Researcher: The target is a glycosyltransferase family 1 protein from Hyphomicrobiales: MKIALDYDQTYSADPVFWEAFGNLARWYGHDVRIVTARNAELDRTAPLVEVERHFPVIYCRGIAKKWFLTHFGDGFVPDIWIDDKPESITTNSAAPPEALEEWRQSRGEGECI

The starting design is a 63-residue minibinder: NRFEEFLEVLRELKEKSGKDFDLEEVFKEAFEKALEIFAGKAPSPEEFYEEFKELLKEIAKEQ

Folding the sequences together gives this model.
Amino acid sequence: MKIALDYDQTYSADPVFWEAFGNLARWYGHDVRIVTARNAELDRTAPLVEVERHFPVIYCRGIAKKWFLTHFGDGFVPDIWIDDKPESITTNSAAPPEALEEWRQSRGEGECI
Amino acid sequence: NRFEEFLEVLRELKEKSGKDFDLEEVFKEAFEKALEIFAGKAPSPEEFYEEFKELLKEIAKEQ
């Protein structure tokens, strides 16, 4: 299975559990990736760099995660989403608003979810 | 952390039941069942933790 695991308020709230979870998932042949609304250019902090040593991290830049993965996810289409803010999967977030607005207008938003 | 919490749940169930099950094997079985339950879904971490805890209890009882 393909598993999208959120960072903020999910992995970051209990790194010990989610690292163990991710290691078990891969041991059973599943594909686990961290899928965060963060922008790597603005908010790729040292804790996230450390997580990148264990799992792929996808930075969706505040764009709806499902739309982002469809267009830039390199074939990673999650079967399971673990996310404390499930609206982030289907809708753009507020931060950073300028980048989100520019991106949305250039991409044709009617295709999100 | 939740990992230690879940191990403690299993230790208590093992002690109270007198059963001799392997904690790691019960944990792994609960993990696979949780993935089956949540396939095609988007649970919150809290929803995942609660279902996982219930699966641990169910599997421990079946030992």
């Amino acid at each position: 299975m393909k598993i999208a695991l959120d960072y903020d308020q999910t992995y970051s709230a209990d790194p010990v559990f989610w690292e163990a979870f991710g290691n078990l998932a891969r041991w059973y042949g599943h594909d686990v990736r961290i899928v965060t609304a963060r922008n790597a250019e603005l908010d790729r902090t040292a804790p996230l760099v450390e997580v990148e040593r264990h799992f792929p991290v996808i930075y969706c830049r505040g764009i709806a995660k499902k739309w982002f993965l469809t267009h830039f996810g390199d074939g990673f289409v999650p079967d399971i989403w673990i996310d404390d803010k499930p609206e982030s999967i289907t809708t753009n977030s507020a931060a950073p608003p300028e980048a989100l607005e520019e991106w949305r207008q250039s991409r044709g938003e009617g295709e999100c979810i | 952390n939740r990992f230690e919490e879940f191990l403690e749940v299993l230790r208590e169930l093992k002690e109270k039941s007198g059963k001799d099950f392997d904690l790691e094997e019960v944990f792994k079985e609960a993990f696979e069942k949780a993935l089956e339950i949540f396939a095609g879904k988007a649970p919150s971490p809290e929803e995942f933790y609660e279902e996982f805890k219930e699966l641990l209890k169910e599997i421990a009882k079946e030992q």

How does it sit?

Modeller: Its three helices cover a largely hydrophobic target patch around Phe17, Trp18, Phe21, Leu24 and Tyr28. In the loop after its second helix, Gly40, Lys41 and Pro43 form backbone hydrogen bonds with target Asp79, Trp81 and Asp83. All structures and outcomes here come from computation, not experiment.

Researcher: What would you anticipate from tyrosine in place of the binder's Phe3 and proline in place of Gly40?

Modeller: A large decline in predicted binding. On the first helix, Tyr3 keeps target Phe17 and Ala20 and adds Val16. Pro40 loses the backbone bond to target Asp79. Proline lacks an amide hydrogen and restricts the loop, making it the likelier cause, though this step cannot separate the mutations.

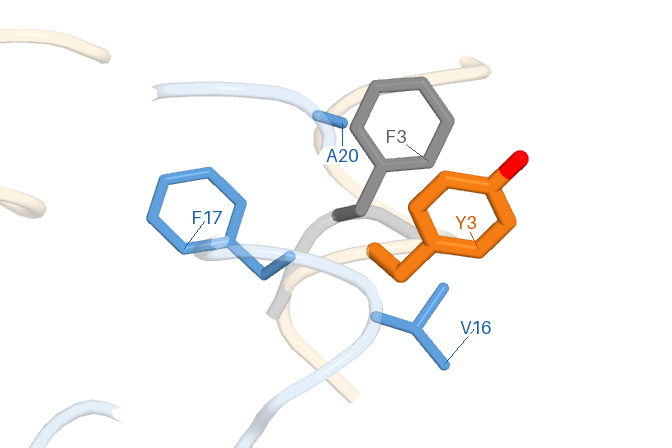
Tyrosine (orange) in place of Phe3 (gray), with target Val16, Phe17 and Ala20 in blue. The close-ups each come from a single predicted structure, whose polar contacts are dashed; the description keeps to bonds found in a majority of the models.

Researcher: With aspartate in place of Asn1 and tyrosine in place of Pro45, would the complex be more or less stable?

Modeller: Much less stable, as modelled. Originally, Asn1 touches target Val16, and Pro45, on the third helix, rests against target Thr10 and Asp84. The variant cannot be placed reliably, so there are no new contacts to explain the loss.

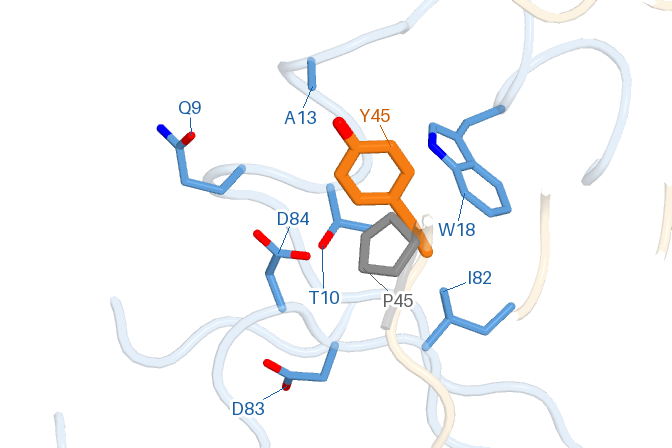
Tyrosine in place of Pro45, with target Thr10, Asp83 and Asp84.

Researcher: Is the interaction likely to be reinforced by serine in place of Asn1?

Modeller: Yes, the prediction is stronger binding. Serine keeps the contact with target Val16 and adds a hydrogen bond to Asp14, while binder Phe3 also reaches Val16. A small polar residue probably helps anchor this end of the chain. Ser1 enters the working design.

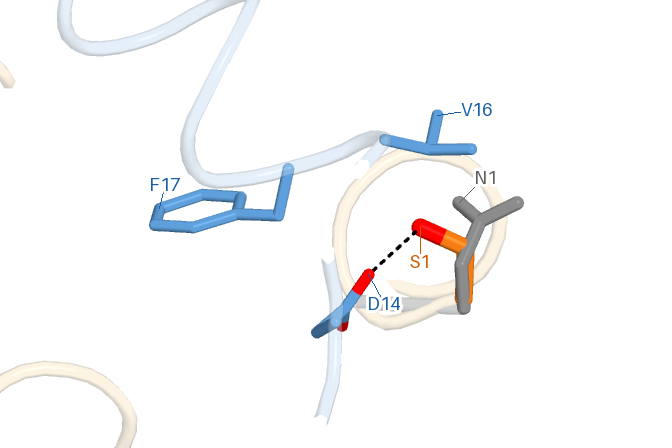
Serine in place of Asn1, with target Asp14, Val16 and Phe17.

Researcher: What would you expect from glutamine in place of Glu32 and tryptophan in place of Ala42?

Modeller: A predicted improvement. Gln32, on the second helix, settles against target Tyr28, which glutamate only grazes in the working design. In the loop, alanine meets just target Trp81, whereas tryptophan also spans Ile89 and Thr90, plausibly burying more nonpolar surface. Either mutation could be responsible, and both carry forward.

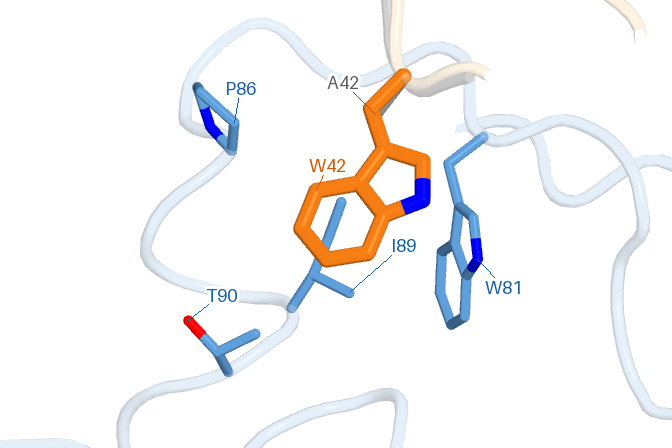
Tryptophan in place of Ala42, with target Trp81, Ile89 and Thr90.

Researcher: Would tyrosine in place of Phe31 make the complex more or less stable?

Modeller: Less stable, by prediction. Phe31, on the second helix, lies against target Phe21, Leu24, Ala25 and Tyr28. Tyrosine hydrogen-bonds to the backbone of target Phe17 but leaves Ala25 and Tyr28, and binder Phe27 and Lys28 lose contacts too. Satisfying the hydroxyl seems to cost more in packing than it returns.

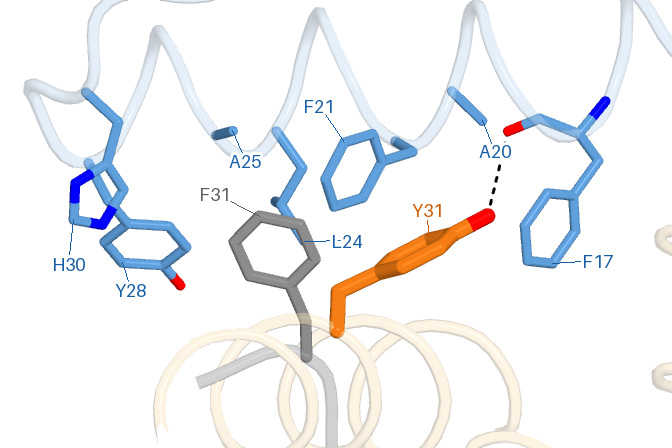
Tyrosine in place of Phe31, with target Phe17, Phe21, Leu24 and Tyr28.

Researcher: Would aspartate in place of Arg2 reinforce the interaction?

Modeller: No, it is predicted to undermine it severely. Arg2, on the first helix, lies along target Asp14 and Phe17. Aspartate retains the backbone hydrogen bond to Asp14 but gives up that packing and brings two negative charges together, so repulsion probably contributes.

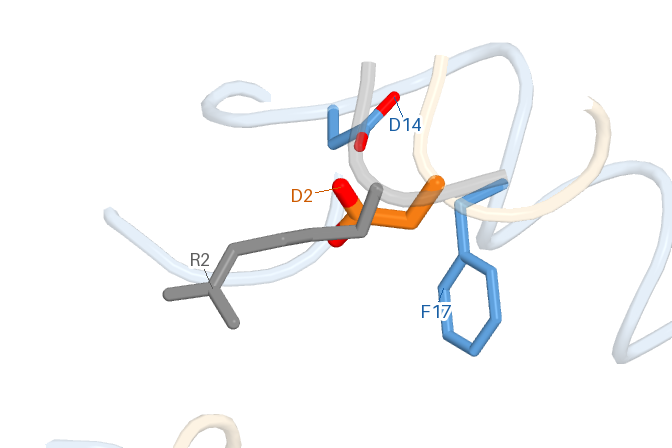
Aspartate in place of Arg2, with target Asp14 and Phe17.

Researcher: How would binding respond to methionine in place of Lys28?

Modeller: Essentially no change is predicted. Both side chains reach from the second helix to target Leu24 and Tyr28, suggesting that lysine's hydrocarbon stem matters more here than its charge. The working design keeps lysine.

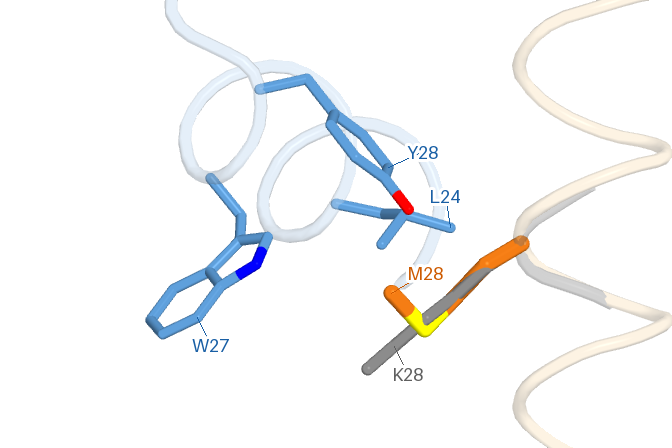
Methionine in place of Lys28, with target Leu24, Trp27 and Tyr28.

Researcher: Is the complex more or less stable with isoleucine in place of Phe31?

Modeller: About equally stable, as computed. Isoleucine holds target Phe21 and Leu24 but not Ala25 or Tyr28. Binder Lys28 and Gln32 gain hydrogen bonds to target Tyr28 and His30, which may compensate. A ring appears dispensable here, though Phe31 stays.

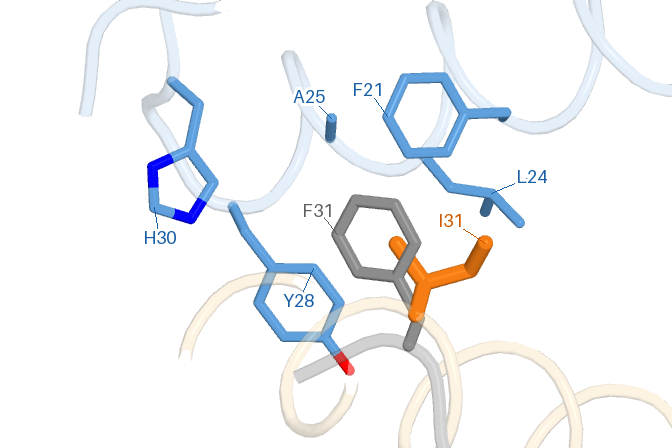
Isoleucine in place of Phe31, with target Phe21, Leu24, Ala25 and Tyr28.

Researcher: Is glutamate in place of Gly40 likely to strengthen the interaction?

Modeller: No, the prediction leaves it about as it is. The bond to target Asp79 joins the two backbones and survives, presumably because glutamate, unlike proline, offers the same backbone groups as glycine. The mutation is not kept.

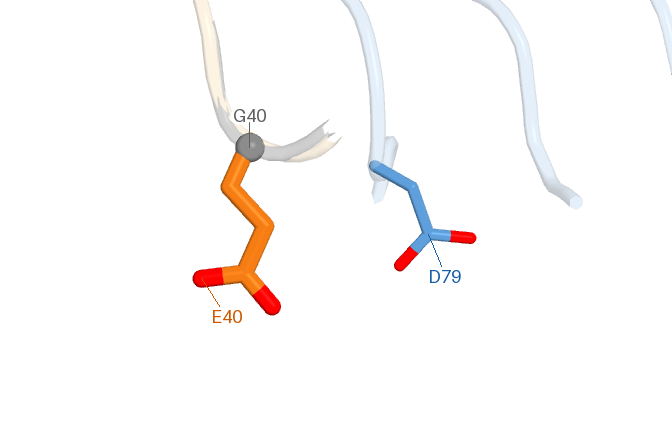
Glutamate in place of Gly40, with target Asp79.

Researcher: What would you anticipate from tyrosine in place of Phe3 on its own?

Modeller: Essentially unchanged predicted binding, so Phe3 remains. Either ring covers target Val16, Phe17 and Ala20. That points to Pro40 as the trouble in the first step, although the working design has changed since.

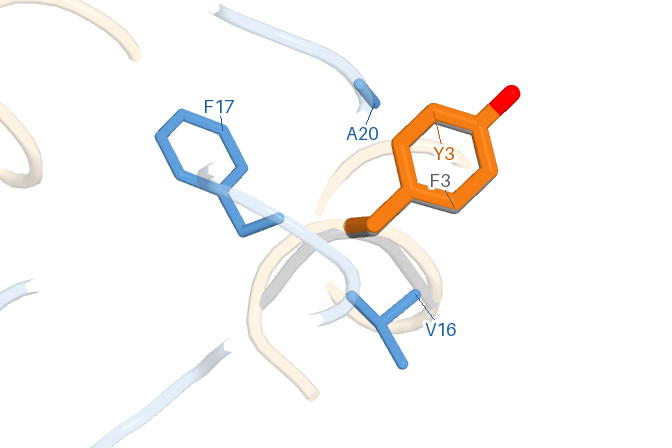
Tyrosine in place of Phe3, with target Val16, Phe17 and Ala20.

Researcher: What happens to stability with leucine in place of Ser1 and threonine in place of Lys28?

Modeller: The modelled complex is far less stable. Leucine loses serine's hydrogen bond to target Asp14 and its contact with Val16. The shorter threonine still meets target Tyr28 but no longer Leu24, and binder Phe31 and Gln32 come off that tyrosine. Both mutations could contribute.

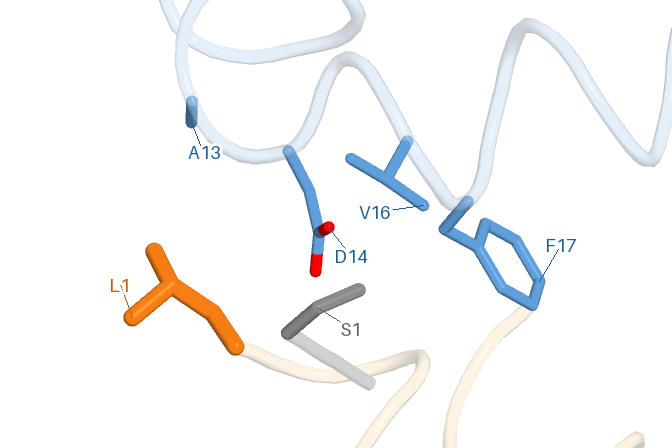
Leucine in place of Ser1, with target Asp14 and Val16.

Researcher: Does arginine in place of Leu35 reinforce the interaction?

Modeller: No, it is expected to weaken it greatly. Leu35, on the second helix, nestles among target Met1, Ile3, Phe21, His30 and Ile80. Arginine keeps only Met1 of these and forms a salt bridge with target Asp79, while binder Ser1 and Arg2 lose their bonds to target Asp14. The mostly nonpolar pocket probably cannot house a charge, and the binder shifts.

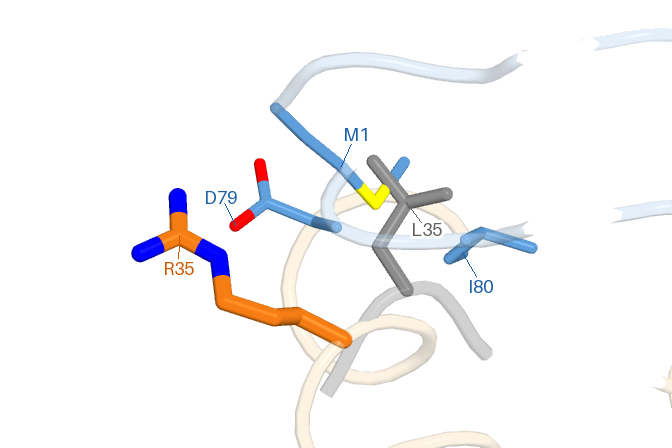
Arginine in place of Leu35, with the old binder overlaid on the new pose beside target Met1, Asp79 and Ile80.

Researcher: What outcome would you expect from isoleucine in place of Gln32 and phenylalanine in place of Ala39?

Modeller: No real change in computed binding. Isoleucine meets target Tyr28 as glutamine does. In the loop, Phe39 leans on target Met1 and Asp79, which alanine hardly reaches, but binder Lys28 loses target Tyr28. Gains and losses may cancel, and neither mutation is adopted.

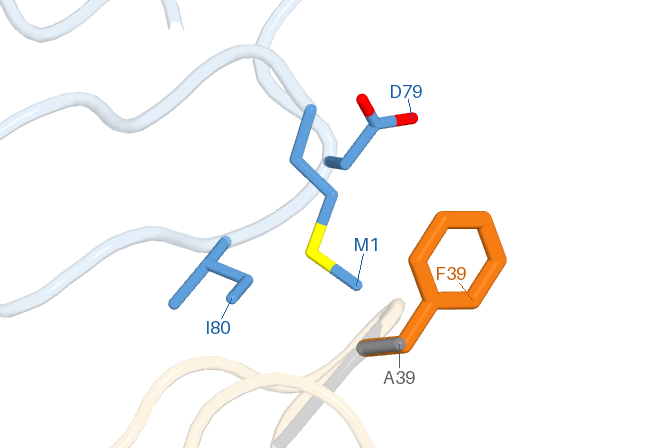
Phenylalanine in place of Ala39, with target Met1, Asp79 and Ile80.

Researcher: Would valine in place of Phe27 and leucine in place of Ala39 raise or lower stability?

Modeller: Predicted stability falls sharply. Phe27, on the second helix, rests on target Leu24; the smaller valine only brushes it, and binder Lys28 loses it too. Leu39 makes the same contacts as the apparently tolerated Phe39, so suspicion falls on Val27, though it is not tested alone.

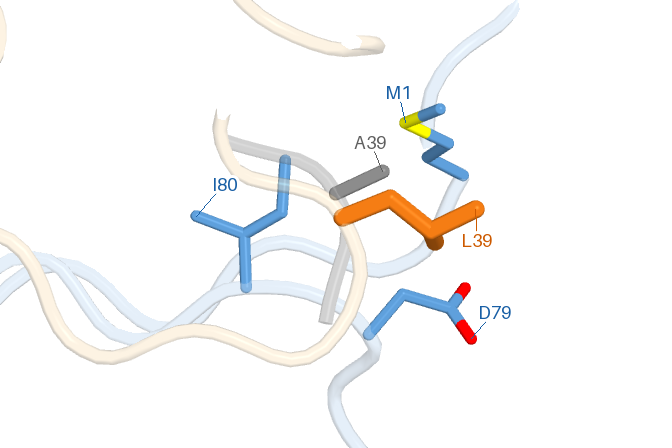
Leucine in place of Ala39, with target Met1, Asp79 and Ile80.

Researcher: Is the interaction likely to be reinforced by valine in place of both Lys41 and Tyr49?

Modeller: No, it is badly undermined in the prediction. Val41 loses the loop's backbone bond to target Trp81. On the third helix, Val49 still touches target Phe17 and Trp18 but lacks tyrosine's hydrogen bond to Trp18. Contacts at the binder's N-terminus also loosen. The loss cannot be assigned to either valine alone.

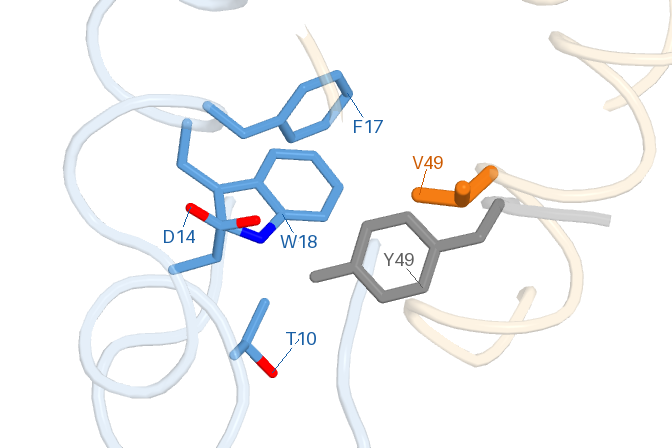
Valine in place of Tyr49, with target Phe17 and Trp18.

Researcher: How would binding fare with tyrosine in place of both Phe31 and Gly40?

Modeller: A decline is predicted. Tyr31 again bonds to the backbone of target Phe17 while leaving Ala25 and Tyr28. Tyr40 preserves the backbone bond to target Asp79 and adds packing there. The result resembles Tyr31 alone, making that the probable cause.

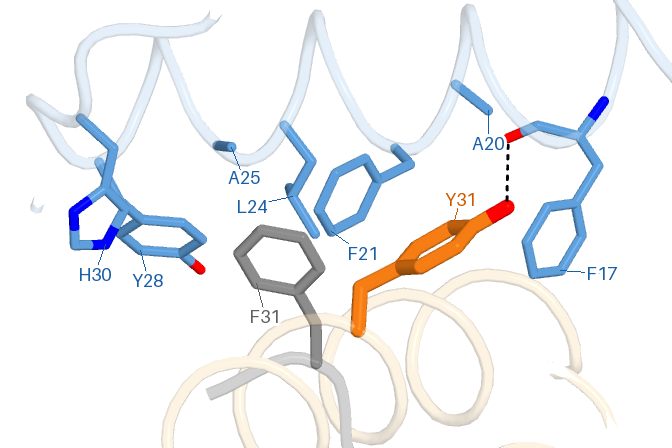
Tyrosine in place of Phe31, with target Phe17, Phe21, Ala25 and Tyr28.

Researcher: With methionine in place of Gln32 and tyrosine in place of Gly40, would the complex be more or less stable?

Modeller: About as stable, in the model, and neither is retained. Methionine takes over glutamine's contact with target Tyr28, and Tyr40 again keeps the bond to target Asp79. Its extra packing brings no evident benefit.

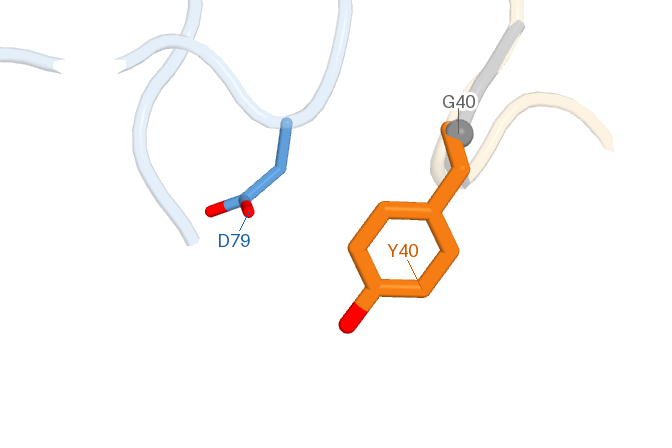
Tyrosine in place of Gly40, with target Asp79.

Researcher: Which design is best overall?

Modeller: The one carrying Ser1, Gln32 and Trp42, with a confidently modelled interface and far better predicted binding than the start: SRFEEFLEVLRELKEKSGKDFDLEEVFKEAFQKALEIFAGKWPSPEEFYEEFKELLKEIAKEQ

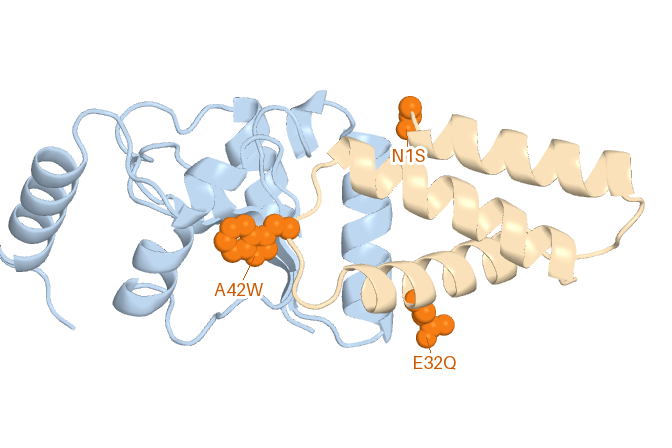
The final complex, with the target pale blue, the binder pale orange and side chains that differ from the start as orange spheres.

Researcher: What does this target want from a binder?

Modeller: The predictions favor nonpolar cover for the target helix bearing Phe17, Phe21 and Leu24. On the binder, that means leucine in the pocket at 35, phenylalanine or isoleucine at 31, and probably large rings at 27 and 49, with Tyr49 also supplying a hydrogen bond. Phe6 and Phe48 contact this patch too but are untested.

They also favor a small hydrogen-bonding residue at binder position 1 and arginine at 2, both beside target Asp14, and a loop whose backbone pairs with target Asp79, Trp81 and Asp83. Tryptophan at 42 extends that loop's reach, though its gain comes jointly with Gln32. Binder positions 3, 28, 32, 39 and 40 accept some substitutions that preserve their contacts.

The predictions argue against aspartate at 2, arginine at 35 and tyrosine at 31. Less certainly, because these come in pairs, they disfavor proline at 40, leucine at 1, tyrosine at 45, and short branched side chains at 27, 28, 41 and 49. A new hydrogen bond or salt bridge appears to be a poor trade when it pulls the surrounding hydrophobic packing apart.